User: The target is a YgjP-like metallopeptidase domain-containing protein from Pseudoroseomonas: MRQGAILVGGAAETLSAQVLDLLRDEASRRIRARVRRHAAQLGLAPRAVRLKDTRSRWGSCAPDGTLAFSWRLVMAPPWVLDHVVAHEVAHLRELNHSPRFWALLAGLNPHRASAQAWLRRHGPGLLRVG

The starting design is an 81-residue minibinder: MKKLTFDEYQKFLIKLDAEAEKKGKKKDNVLVAFAVFALFFNKGKVDEGLKLFKKLAKKDLDEEILKDFEKDVKKLEKKKQ

Computed backbone of the complex, before any changes:
């Protein structure tokens, strides 16, 4: 099903339903693989991993350990995707954005500064795609 | 097939973002086009990715920039063989 009022470049001509399906499938594959690797590094497992068609946030960690991510994250650079996943996985252990949380995240992903800069510049636009 | 590195990905994105901004166009189309291209590039389907990129980005980038992008990609593909 098409999401939003305008499929930028893809509604009628450029992003076919087949390409959107490929993007969603790749998002699921890459996000779940990165969750598994980061969680294993911490000796943890999430309760569940969900892919959402949300336009409000890239990812979240619920109190019960359920992780959720926007499929649109696949359109970000790989290190940005990895940063977002590592961030939510770190919340399985550290609920607050404490010094312990940031130390934990640094051990999972080395591209924090670059990823945050990218998200600041491009993230809002990509969350509105589709 | 060798995948795009961090530096290569950033270099392309910075250039494409700057070119789209010069035209006062929405960057979203160019970013989507590049994401689709990168997916295909990393799967070894470079020509298919280029075709899709040009189709998706043609309204937001000049033809000269599209040609430059293709030249850069082909040069990179050759280096990665």
């Amino acid at each position: 099903m098409r999401q939003g009022a305008i499929l930028v470049g893809g509604a009628a001509e450029t992003l076919s339903a087949q390409v959107l399906d490929l993007l969603r499938d790749e998002a699921s594959r890459r996000i779940r693989a990165r969750v598994r690797r980061h969680a294993a590094q911490l000796g943890l497992a999430p309760r569940a991993v969900r892919l959402k068609d949300t336009r409000s946030r890239w990812g979240s960690c619920a109190p019960d350990g359920t992780l959720a991510f926007s499929w649109r994250l696949v359109m970000a650079p790989p290190w940005v995707l990895d940063h977002v996943v590592a961030h939510e996985v770190a919340h399985l252990r550290e609920l607050n954005h404490s010094p312990r949380f940031w130390a934990l995240l640094a051990g999972l992903n080395p591209h924090r500064a670059s990823a945050q800069a990218w998200l600041r510049r491009h993230g809002p636009g990509l969350l509105r795609v589709g | 097939m060798k995948k795009l590195t961090f530096d290569e990905y950033q270099k392309f994105l910075i250039k494409l973002d700057a070119e789209a901004e010069k035209k006062g166009k929405k960057k979203d189309n160019v970013l989507v086009a590049f994401a689709v291209f990168a997916l295909f590039f990393n799967k070894g389907k470079v020509d298919e990715g280029l075709k899709l990129f040009k189709k998706l980005a043609k309204k937001d980038l000049d033809e000269e920039i599209l040609k430059d992008f293709e030249k850069d990609v082909k040069k990179l593909e050759k280096k990665k063989q």

Where does it sit?

Reply: On a largely helical site. The binder's helix 1 lies against target P77, P78 and W79 and pairs with R121. Helix 2 covers the target's hydrophobic L15, L23, M75 and L126 and reaches E26, while helix 3 touches T14 and L15. The structures and the effects of each mutation are inferred computationally, not measured.

User: The starting design is our template, meaning the best so far. Does Y9F improve its binding?

Reply: No, the prediction is a regression. Binder Y9 rests against target P77, P78 and W79, and with phenylalanine the complex cannot be placed reliably. Only the hydroxyl is removed, which suggests it matters, though the contacts don't show why.

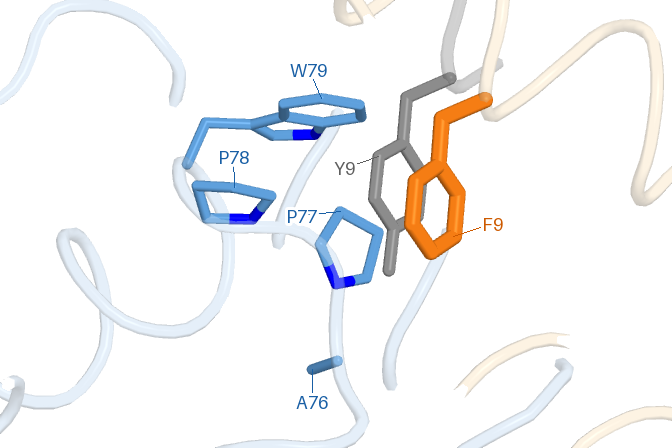
Y9F beside target A76, P77, P78 and W79, with the old side chain gray, the new one orange and target residues blue. Here and below, any dashes link polar atoms that lie close in one sampled model; some don't hold up in repeat predictions, and the text doesn't count them.

User: Does E21D outperform the template?

Reply: No, they are predicted to perform alike. Either acid at this helix 1 position forms a salt bridge with target R121, so the shorter reach seems sufficient. The template keeps E21.

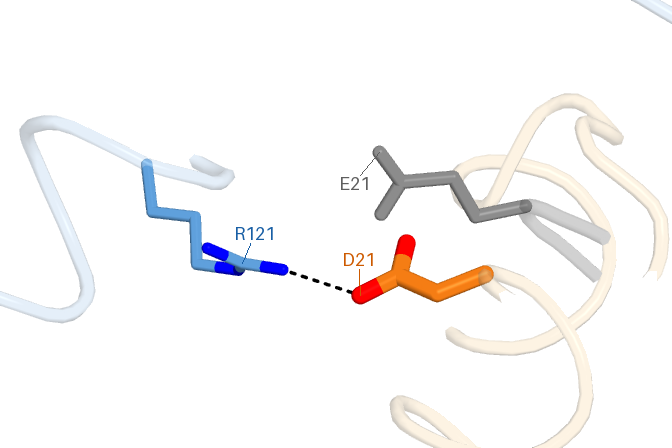
E21D beside target R121.

User: Is the L56N variant a stronger binder?

Reply: No, it is expected to be weaker. L56, on binder helix 3, leans on target T14 and L15, and the variant has no dependable binding position. A polar amide probably suits these greasy surroundings poorly.

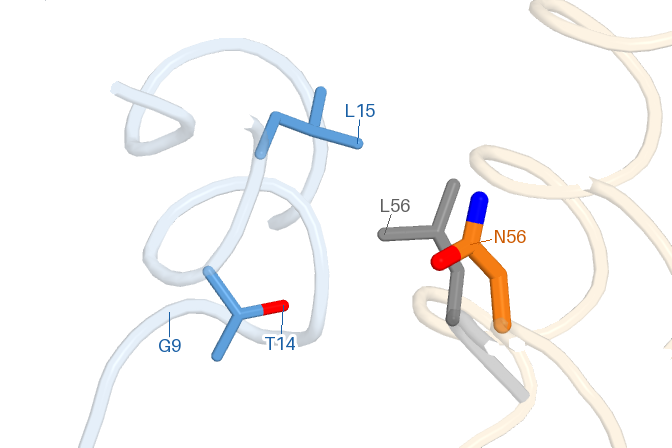
L56N near target G9, T14 and L15.

User: If L31P and L39V were the only differences from the template, would binding stay the same?

Reply: Yes, predicted binding is about the same. On binder helix 2, P31 keeps target L126 and trades H122 for W118, while V39 keeps E26 and adds L22. The binder shifts, and its Y9 loses target P77 and W79. Proline tends to strain helices, so gains and losses may cancel. Neither mutation is kept.

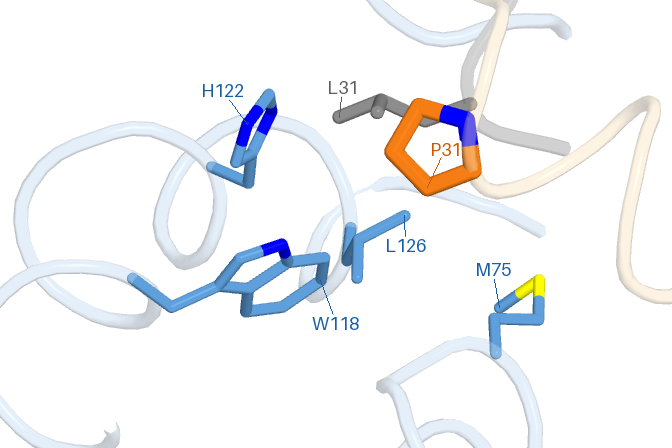
L31P among target M75, W118, H122 and L126.

User: Does D28N represent an improvement?

Reply: No, modelled binding is neither better nor worse. Binder D28, on helix 2, touches target G125. Asparagine keeps that contact and adds a hydrogen bond to the G125 backbone, without evident benefit. D28 stays.

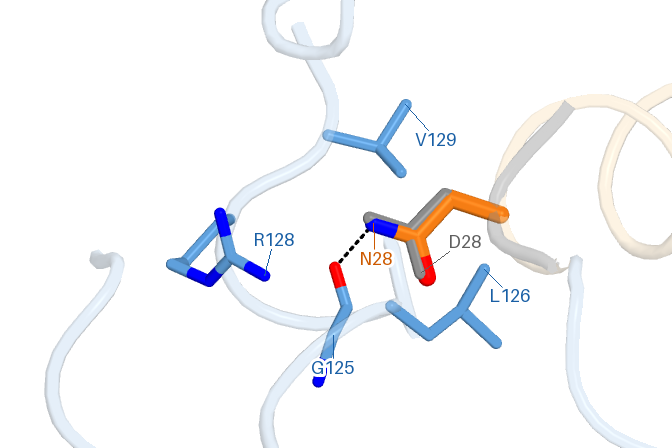
D28N near target G125, L126, R128 and V129.

User: Do Y9L and D17Y together outperform the template?

Reply: No, the pair is predicted to underperform badly, with no trustworthy placement. Binder helix 1 gives up both its aromatic ring against target P77, P78 and W79 and an acid paired with R121. Either loss could hurt, and this round cannot separate them.

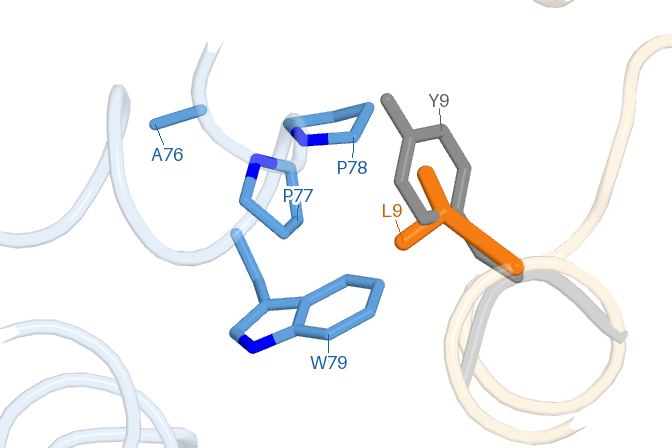
Y9L, laid onto the earlier design's pose, beside target A76, P77, P78 and W79.

User: Does V36N make a stronger binder?

Reply: No, a far weaker one, by prediction. V36, on binder helix 2, sits against target L23, and with asparagine the docking becomes uncertain. Burying an amide against a side chain that offers no hydrogen bonds is probably costly.

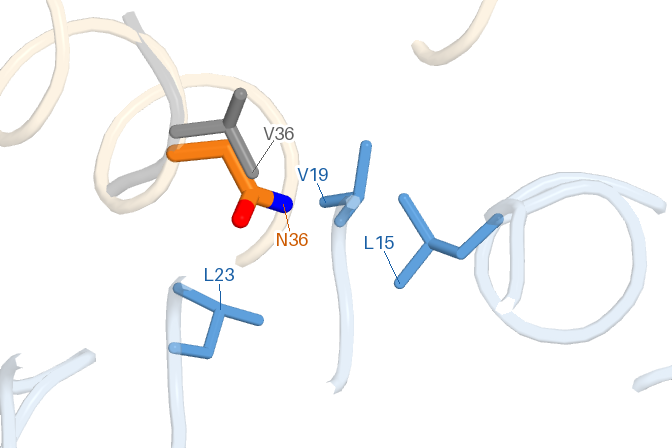
V36N near target L15, V19 and L23.

User: With V36A as the only difference, would binding hold steady?

Reply: No, it is predicted to decrease, again without a reliable pose. Alanine is nonpolar but has less bulk to offer target L23. Taken with V36N, this suggests the position needs both size and hydrophobicity.

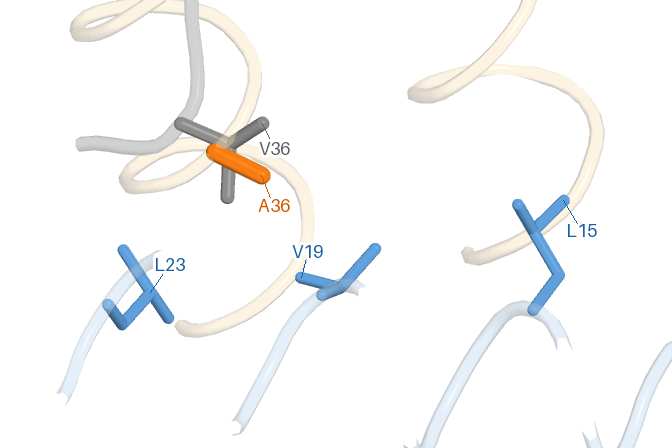
V36A near target L15, V19 and L23.

User: Is L39I an improvement?

Reply: Yes, a predicted improvement, and it becomes the template. On binder helix 2, L39 touches target E26, whereas I39 reaches L22 as well. Binder L13 also picks up target P77. Isoleucine's branching near the backbone may fit better, though similar contacts appear with L31P and L39V without a net gain.

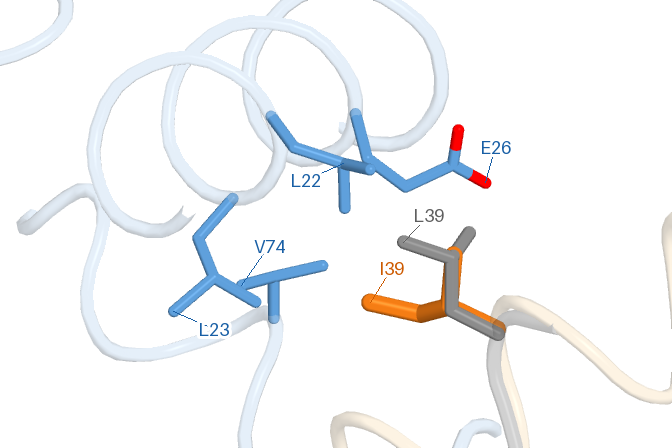
L39I among target L22, L23, E26 and V74.

User: Does L56M outperform this new template?

Reply: No, their computed performance is alike. Binder L56 has no consistent target contact in this template, while methionine reaches target L15. Given the asparagine result, staying nonpolar may matter more than that particular contact. L56 remains.

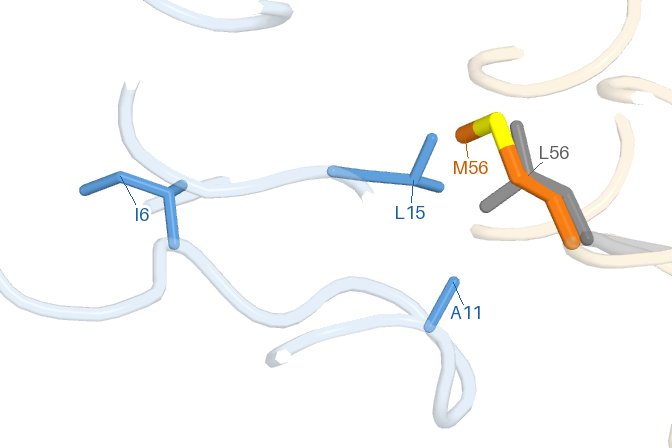
L56M near target I6, A11 and L15.

User: Is the D17E variant stronger?

Reply: No, it is expected to bind about as well. The longer acid keeps the salt bridge to target R121 and adds a hydrogen bond to H122. However, binder E21 loses target R121 and binder L13 loses P77, perhaps offsetting the gain. The template is unchanged.

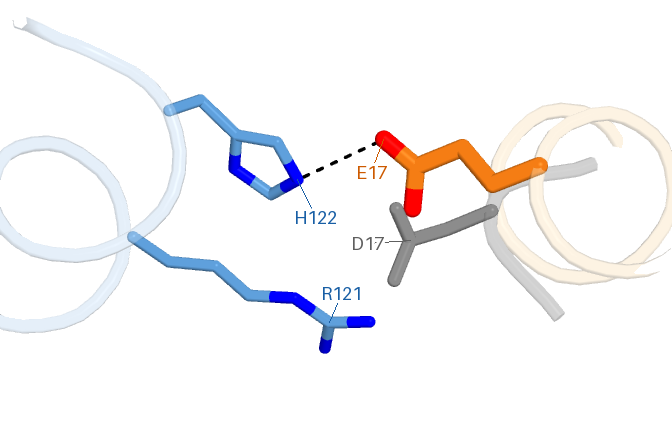
D17E beside target R121 and H122.

User: If only F6K and K43R differed, would binding remain the same?

Reply: No, it is predicted to increase, and both enter the template. Binder K6 lies against target W79 and H111, just as phenylalanine does. Binder R43, like lysine, pairs with target E26 while sitting near the positive R29. The pose shifts, but these unchanged partners don't explain the gain, and neither mutation can take sole credit.

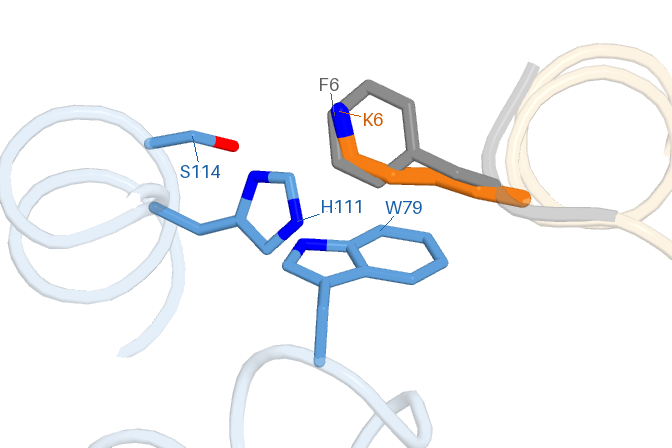
F6K beside target W79, H111 and S114.

User: Do D17E and D28V together improve binding?

Reply: Yes, the prediction improves, and both carry forward. Binder position 17 exchanges its salt bridge with target R121 for a hydrogen bond to H122. Where D28 touches just target G125, V28 also meets A12 and L126, and binder L31 gains target W118. D17E alone is neutral on an earlier template, hinting that valine's nonpolar packing helps, but V28 is not tested alone.

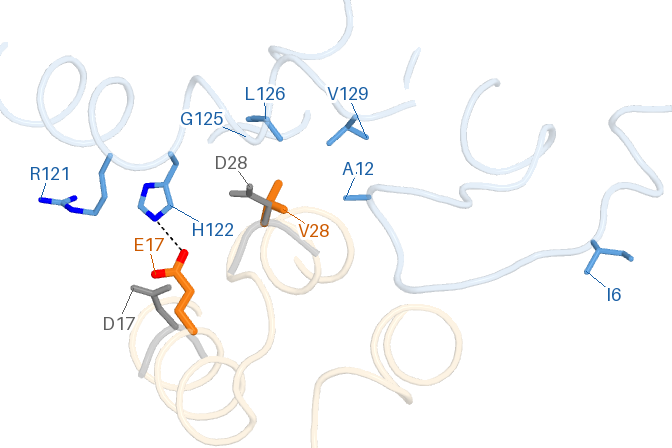
D28V and D17E with target A12, R121, H122, G125 and L126.

User: Does L31I outperform that template?

Reply: Yes, it is predicted to, and it is kept. Both side chains nestle against target W118, H122 and L126, so the contacts alone give no explanation. Isoleucine's shape may simply match this largely hydrophobic patch more closely.

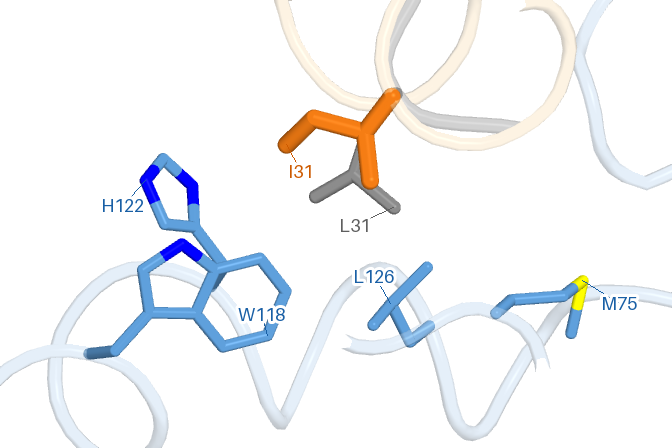
L31I among target M75, W118, H122 and L126.

User: Does E17V give a stronger binder?

Reply: No, modelled binding is about equal. Valine loses the hydrogen bond to target H122 and finds no lasting partner. Meanwhile, binder E21 regains its salt bridge with target R121, and binder K27 hydrogen-bonds to that arginine's backbone despite their like charges. These may compensate. The template keeps E17.

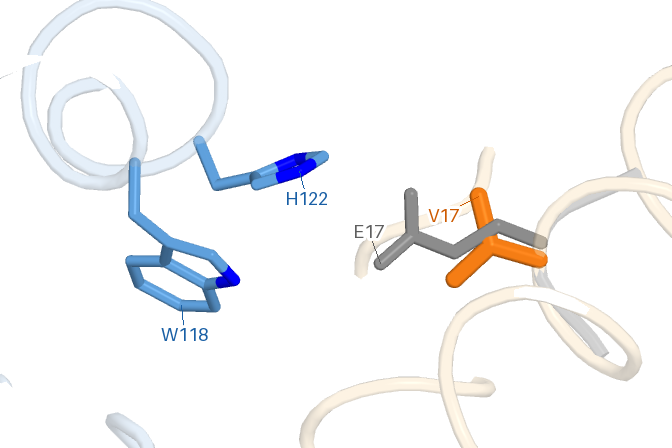
E17V near target W118 and H122.

User: If K6F and V28D were the only differences, would binding be unchanged?

Reply: No, it is predicted to fall sharply. Both restore starting residues. Binder F6 keeps target W79 and H111, but D28 only grazes L126, which valine rests against. Binder E17 also loses target H122, and binder V32 loses L15. A charge beside a hydrophobic patch is a plausible cause, though K6F may contribute. Neither is kept.

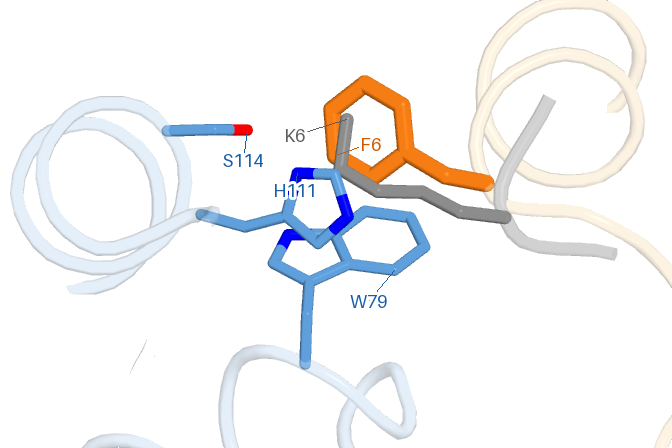
K6F beside target W79, H111 and S114.

User: Which design is best overall?

Reply: The template carrying F6K, D17E, D28V, L31I, L39I and K43R. It is predicted to bind far better than the start, with a confidently modelled interface.

Its sequence is: MKKLTKDEYQKFLIKLEAEAEKKGKKKVNVIVAFAVFAIFFNRGKVDEGLKLFKKLAKKDLDEEILKDFEKDVKKLEKKKQ

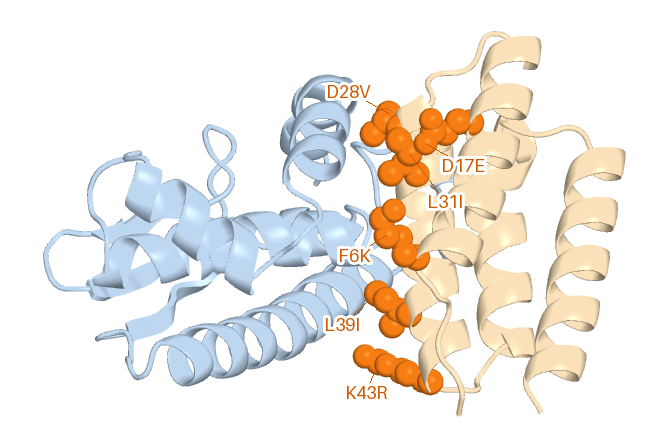
The whole final complex, with the target pale blue, the binder pale orange and side chains that differ from the start as orange spheres.

User: What does this target want from a binder?

Reply: The predictions favor a hydrophobic face on binder helix 2. V28 meets target L126, I31 meets W118, H122 and L126, V32 and A35 cover M75, V36 meets L23, and F40 meets L22. Isoleucine is preferred to leucine at both 31 and 39, with I39 lying against target E26 and binder R43 supplying a positive partner for that acid.

On helix 1, they favor tyrosine at 9 against target P77, P78 and W79. Binder K6 sits by target W79 and H111, though it, V28 and R43 are supported only by paired mutations. Binder positions 17 and 21 look more tolerant, and an extra hydrogen bond from 17 or 28 brings no predicted gain by itself.

The predictions argue against replacing Y9, shrinking V36, putting a polar amide at 36 or 56, and combining F6 with D28.